The binder covered a surface where a helical face met strands and an acidic loop, with hydrophobic side chains gathered between helix and strands. That surface belonged to a DUF6894 domain-containing protein from the Rhizobium/Agrobacterium group, and the binder was a nanobody. All structures were predicted, and every outcome came from comparing modelled interfaces rather than from measurement.

Target sequence: MPGYYFHVRIDGALQADIEGMDLPTHTAALEEAILGAREIVADRVRNGEEIGSEQFKVVDEDGTTIHVLPFRSVLCLRD

Starting nanobody, numbered sequentially along its chain: EVQLVESGGGLVQPGGSLRLSCTASGMISRFKDWGWYRQAPGNQRELAATISNDGSTNYADSVKGRFTISRDKNTVYLQMNSLKPEDTAVYYCHLRLQYTELLSLDYWGQGTQVTVSS

Predicted starting complex, target first:
């Protein structure tokens, strides 16, 4: 099963995901990033913490970036 | 959202045995550590036993040789043998998900009482 890495970028700095995850497809990796970001955002809201500028940089085994997902992008807000 | 449901606590005589279980609902694919902490009245919560995603285990010195942690899919078990009055505590299931060294989420169960008394 292919490996994917869910690195976290904040203010230009990269926090590496050393372990990664084995997932069947790029689509499954994108879905995992969305679910992970939702859990993180929910936890910060529960604790009264700010939702910062963090984003997942999803990378495959070859080092190719397949998606960049800002944590904020999982919020569904209306004006 | 991950939720943890514990069971298996109760009252037992010294030298007896109990088996705790903790079932996770939700996605736990990123789990790093899963196990049990305990808290006796007036004390801080302390580690009892954990199992890591690679299968390695860690035990507090006070329980080594008496407690065994194991995992089957979405359930973790703590077999507690040769129980002593000092093991009396509320036992909390704990699950840690980790994405980077600096980004993790912790989930706690509501706790189950274990009482070892004559």
């Amino acid at each position: 099963m292919p490996g994917y890495y869910f690195h976290v970028r904040i203010d230009g700095a990269l926090q590496a995901d050393i372990e990664g995850m084995d997932l069947p497809t790029h689509t499954a990796a994108l879905e995992e990033a969305i679910l992970g970001a939702r859990e993180i955002v929910a936890d910060r809201v529960r604790n009264g913490e700010e939702i910062g500028s963090e984003q997942f940089k999803v990378v495959d085994e070859d080092g190719t970036t397949i998606h960049v997902l800002p944590f904020r992008s999982v919020l569904c807000l209306r004006d | 959202e991950v939720q943890l449901v514990e069971s298996g606590g109760g009252l037992v005589q010294p030298g007896g045995s109990l088996r705790l279980s903790c079932t996770a609902s939700g996605m736990i694919s990123r789990f790093k550590d899963w196990g049990w902490y305990r808290q006796a009245p007036g004390n801080q919560r302390e580690l009892a036993a954990t199992i890591s995603n690679d299968g390695s285990t860690n035990y507090a010195d006070s329980v080594k040789g008496r407690f065994t942690i194991s995992r089957d899919k979405n359930t973790v078990y703590l077999q507690m043998n040769s129980l002593k009055p000092e093991d009396t505590a509320v036992y909390y299931c704990h699950l840690r998900l980790q994405y980077t060294e600096l980004l993790s989420l912790d989930y706690w169960g509501q706790g189950t009482q274990v009482t070892v008394s004559s």

## Variant 1: p.Leu105Val

With p.Leu105Val in CDR3, predicted affinity rose over the starting design. Leucine had rested against the target's helical Glu39, Ile40 and Asp43. The shorter valine kept Ile40 and Asp43, while binder Leu97 picked up Glu39 and binder Tyr99 gained a hydrogen bond to target Glu32. A smaller side chain may have let the loop settle better. This variant became the incumbent.

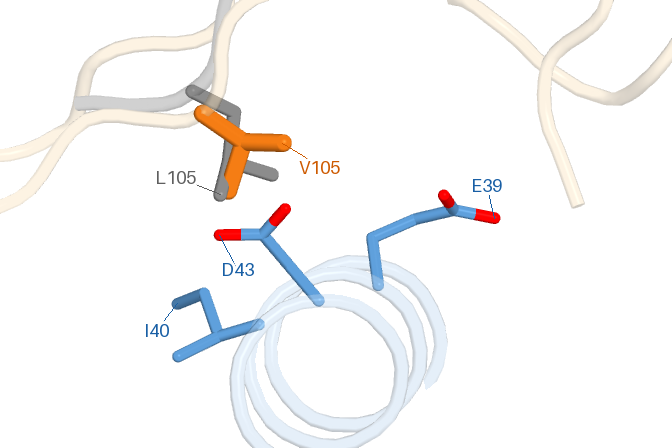
The p.Leu105Val site, with the old side chain gray, the new one orange, and target Glu39, Ile40 and Asp43 blue. Throughout, dashed lines are the polar contacts of just the one model drawn; a bond that most other predictions lack is treated as absent in the text.

## Variant 2: p.Tyr99Phe

Predicted binding was essentially unchanged by p.Tyr99Phe in CDR3. Tyrosine had touched target Phe6, Gly36 and Phe56 and hydrogen-bonded to Glu32. Phenylalanine, lacking the hydroxyl, lay against Gly36 and Ile40, which perhaps compensated. The incumbent kept tyrosine.

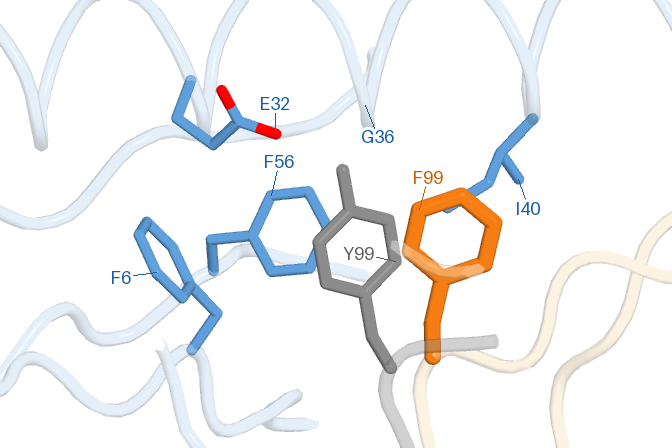
The p.Tyr99Phe site with target Phe6, Glu32, Gly36, Ile40 and Phe56.

## Variant 3: p.Phe31Arg

The CDR1 substitution p.Phe31Arg was expected to enhance affinity greatly. Phenylalanine had made no lasting contact, whereas arginine formed salt bridges with Asp17 and Glu19 in the target's loop and leaned on Met21. Binder Arg30 and Lys32 gave up their bridges to those acids, and Arg30 moved to target Leu23, its backbone hydrogen-bonding to Glu32. A well-placed positive charge probably drove the gain. The new incumbent carried both Arg31 and Val105.

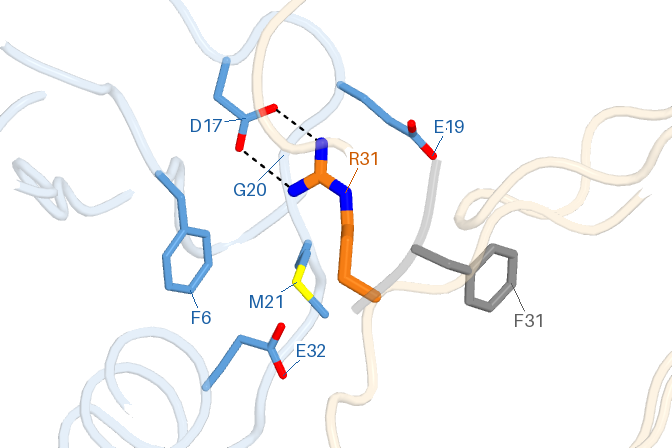
The p.Phe31Arg site with target Asp17, Glu19 and Met21, the old binder overlaid on the new pose.

## Variant 4: p.Leu97Ile

Predicted affinity fell sharply with p.Leu97Ile in CDR3. Leucine had lain against target Glu39, but isoleucine found no steady partner. The pose shifted, and binder Ser29 and Arg30 lost their hydrogen bonds to target Glu32. Branching closer to the backbone may have fitted poorly.

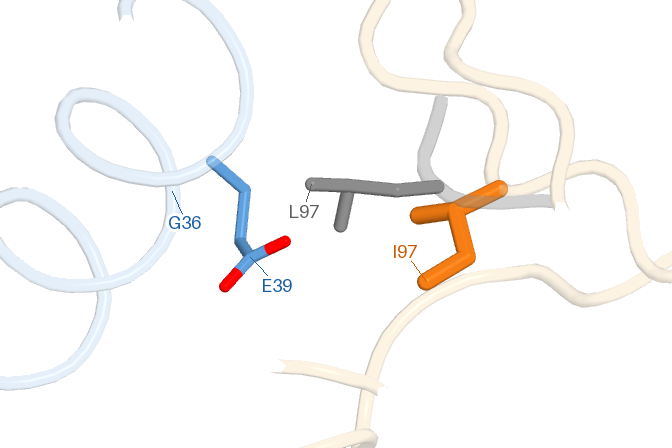
The p.Leu97Ile site beside target Gly36 and Glu39.

## Variant 5: p.Leu103Phe

The CDR3 variant p.Leu103Phe was predicted to bind much more weakly than the incumbent. Phenylalanine kept leucine's contacts with target Ile40 and Phe71 and added Val8, Arg44 and Glu54. However, binder Arg30 lost its hold on target Leu23 and Glu32, suggesting that extra bulk here came at CDR1's expense.

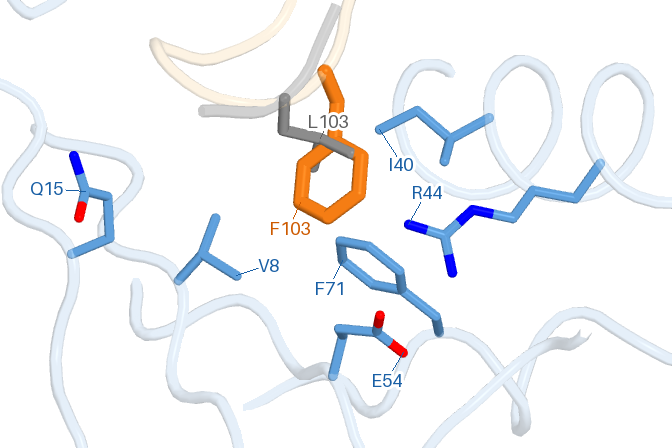
The p.Leu103Phe site among target Val8, Ile40, Arg44, Glu54 and Phe71.

## Variant 6: p.Tyr99Phe

Repeated with Arg31 now in the binder, p.Tyr99Phe greatly reduced predicted binding. The ring still touched target Gly36 and Ile40 but lost Phe6, Phe56 and the hydrogen bond to Glu32, and CDR1's contacts rearranged. This substitution had been neutral earlier, so the hydroxyl's value apparently depended on the rest of the interface.

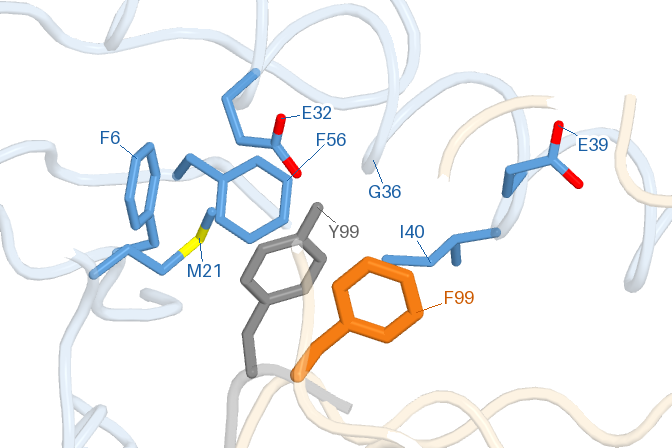
The p.Tyr99Phe site amid target Phe6, Glu32, Gly36, Ile40 and Phe56.

## Variant 7: p.Ser29Asn

In CDR1, p.Ser29Asn was expected to reduce affinity substantially. Like serine, asparagine hydrogen-bonded to target Glu32, and it also reached Met21. The pose shifted, however, and binder Arg31 lost its own contact with Met21. The longer side chain may have crowded its neighbours.

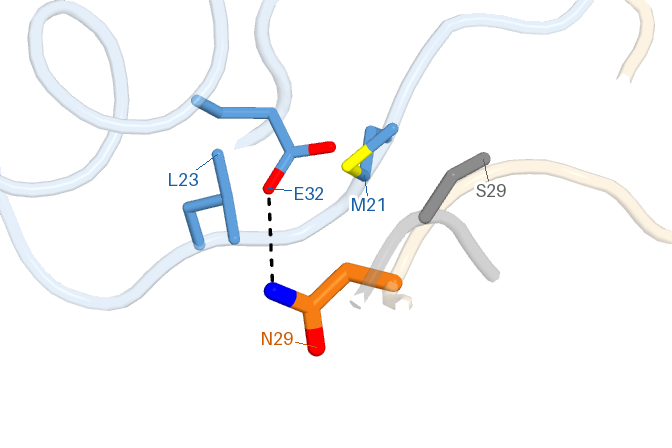
The p.Ser29Asn site with target Met21, Leu23 and Glu32, the old binder overlaid on the new pose.

## Variant 8: p.Thr100Glu

With p.Thr100Glu in CDR3, predicted affinity fell steeply. Threonine had nestled against target Val8, Gln15 and Ala16, hydrogen-bonding to Gln15. The variant could not be placed reliably, so its contacts were unknown. A longer, negative side chain plausibly suited neither the space nor the nearby acidic loop.

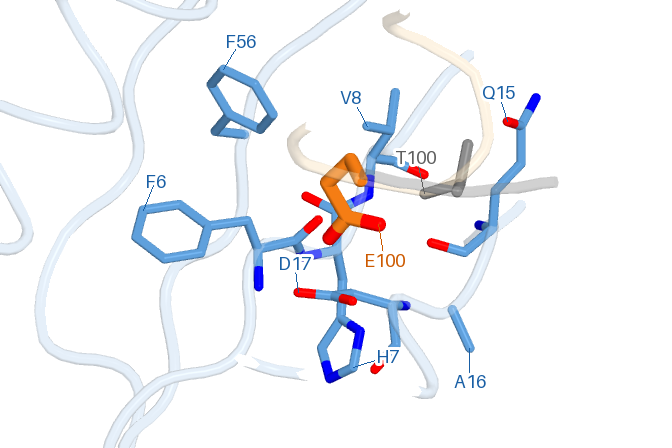
The p.Thr100Glu variant overlaid on the earlier pose, with target Val8, Gln15, Ala16 and Asp17.

## Variant 9: p.Leu103Met

Predicted binding was much reduced by p.Leu103Met in CDR3. Methionine retained target Ile40 and Phe71 and added Val8, but the binder shifted and its Ser29 lost the hydrogen bond to target Glu32. As with phenylalanine, wider local contact accompanied losses elsewhere, suggesting that leucine's shape mattered.

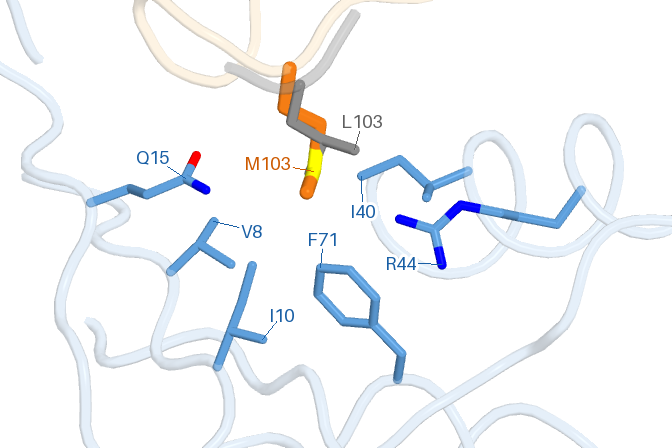
The p.Leu103Met site with target Val8, Ile40 and Phe71.

## Variant 10: p.Arg31Gln

The CDR1 variant p.Arg31Gln was predicted to bind far more weakly. Neutral glutamine touched target Glu19 but could not replace arginine's salt bridges to Asp17 and Glu19. In the shifted pose, binder Arg30 returned to Asp17, apparently without making up for the lost charge.

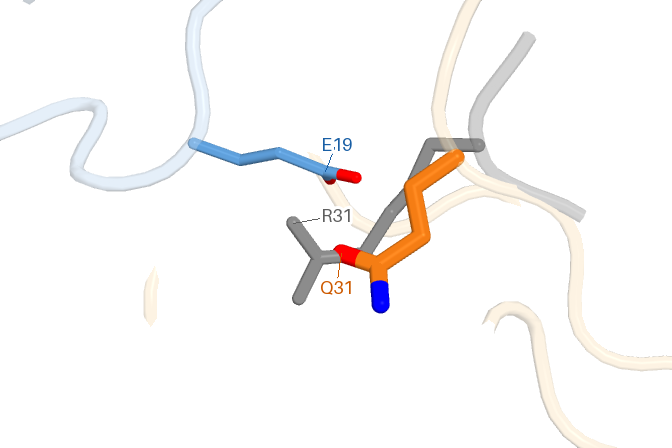
The p.Arg31Gln site with target Glu19, the old binder overlaid on the new pose.

## Variant 11: p.Leu102Tyr

Predicted affinity fell a long way with p.Leu102Tyr in CDR3. Both side chains rested on target Gln15, and the only contact lost was between binder Arg30 and target Leu23. The contacts did not explain so large a drop.

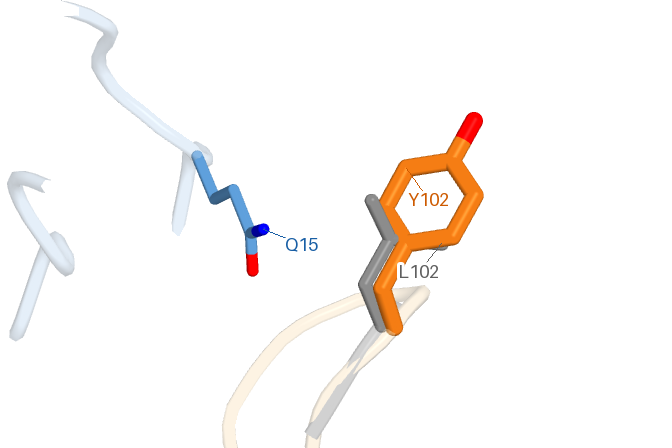
The p.Leu102Tyr site beside target Gln15.

## Variant 12: p.Arg30Gly

The substitution p.Arg30Gly in CDR1 was expected to reduce affinity severely. Arginine had lain against target Leu23, with its backbone hydrogen-bonded to Glu32. No trustworthy pose emerged for the variant. Glycine removed the side chain and may also have left the loop too flexible.

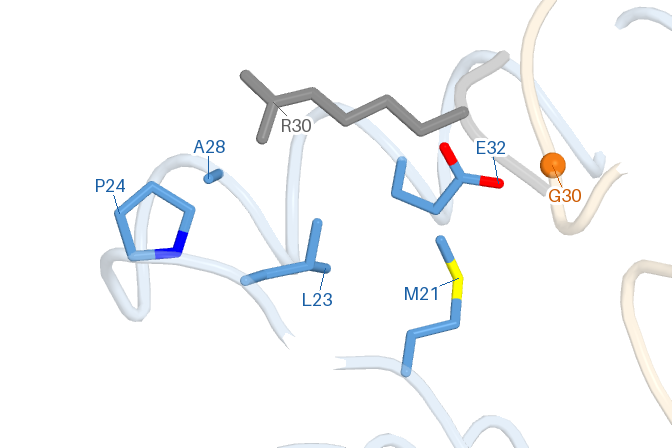
The p.Arg30Gly variant overlaid on the earlier pose, with target Met21, Leu23 and Glu32.

## Variant 13: p.Leu102Asn

With p.Leu102Asn in CDR3, predicted binding was heavily reduced. Asparagine only grazed target Gln15, where leucine had packed, and binder Asp54 lost a backbone hydrogen bond to target Glu19. Together with the tyrosine result, this suggested a preference for a medium-sized aliphatic side chain.

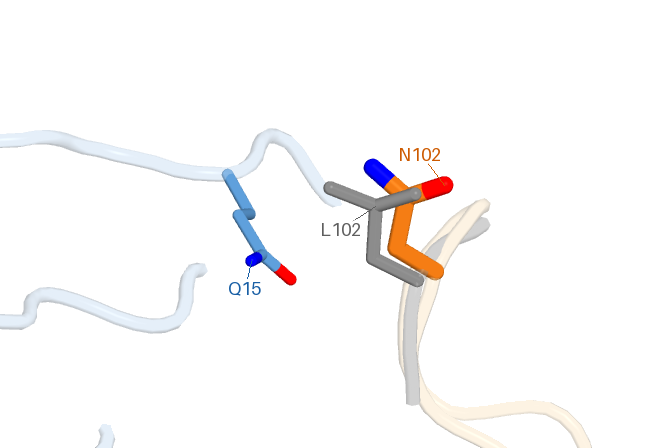
The p.Leu102Asn site next to target Gln15.

## Variant 14: p.Ile28Thr

The CDR1 variant p.Ile28Thr was predicted to bind much more weakly. Threonine kept isoleucine's contact with target Leu35 and added a hydrogen bond to Glu32. Meanwhile the pose shifted, and binder Ser29 and Arg30 lost their hydrogen bonds to that glutamate. The new hydroxyl may have competed with them.

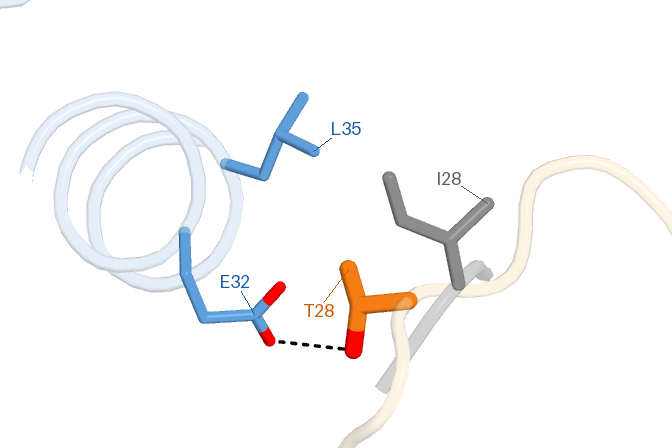
The p.Ile28Thr site with target Glu32 and Leu35, the old binder overlaid on the new pose.

## Variant 15: p.Asn53Ser

In CDR2, p.Asn53Ser made predicted affinity fall sharply. Asparagine had merely brushed target Glu19, Gly20 and Met21, and serine made no lasting contact. Binder Ser29 and Arg30 lost their hydrogen bonds to target Glu32, hinting at an indirect effect that the local contacts left unexplained.

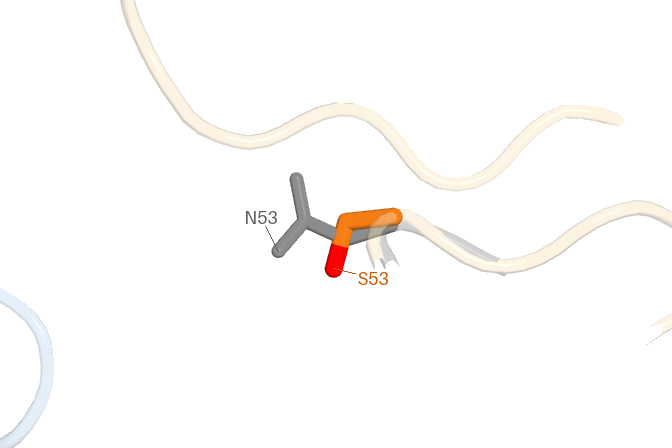
The p.Asn53Ser site, the old binder overlaid on the new pose, with no target residue near enough to draw.

## Variant 16: p.Arg31Lys

Predicted binding was greatly reduced by p.Arg31Lys in CDR1. Lysine kept the positive charge but only skimmed target Glu19 and Gly20 in a shifted pose, without arginine's salt bridges or its contact with Met21. Charge alone seemed insufficient, and arginine's reach and broad guanidinium group probably mattered too.

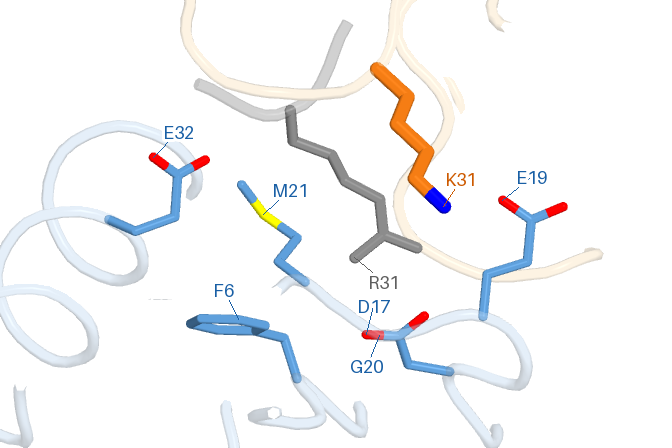
The p.Arg31Lys site with target Asp17, Glu19, Gly20 and Met21.

## What the predictions favored

The best design overall was p.Phe31Arg/p.Leu105Val, predicted to bind far more tightly than the starting nanobody, with a confidently modelled interface.

Final sequence: EVQLVESGGGLVQPGGSLRLSCTASGMISRRKDWGWYRQAPGNQRELAATISNDGSTNYADSVKGRFTISRDKNTVYLQMNSLKPEDTAVYYCHLRLQYTELLSVDYWGQGTQVTVSS

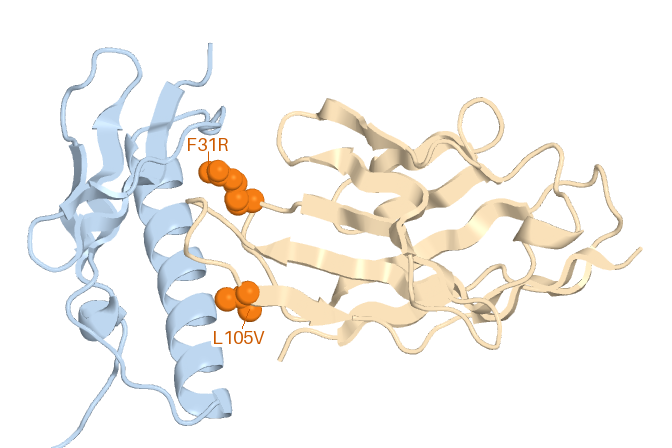
The final complex, with the target pale blue, the binder pale orange, and the p.Phe31Arg/p.Leu105Val side chains as orange spheres.

In CDR1, the predictions favored arginine at binder position 31, bridging target Asp17 and Glu19, and neither glutamine nor lysine could stand in. Beside it they favored hydrophobic Ile28 against target Leu35, small polar Ser29 bonded to target Glu32, and Arg30 against target Leu23.

In CDR3, they favored tyrosine at position 99, with its ring among target Phe6, Gly36, Ile40 and Phe56 and a hydrogen bond to Glu32. Compact, uncharged Thr100 suited target Gln15. Aliphatic side chains of particular shapes rounded out the fit: binder Leu97 on target Glu39, Leu102 on Gln15, Leu103 on Ile40 and Phe71, and Val105 on Ile40 and Asp43.

The predictions argued against an acid at binder position 100, glycine at 30, serine at 53, and the replacements tried for the leucines at 97, 102 and 103. They also disfavored gaining a local contact at the cost of CDR1's arrangement around target Leu23 and Glu32, which even distant, conservative substitutions could disturb.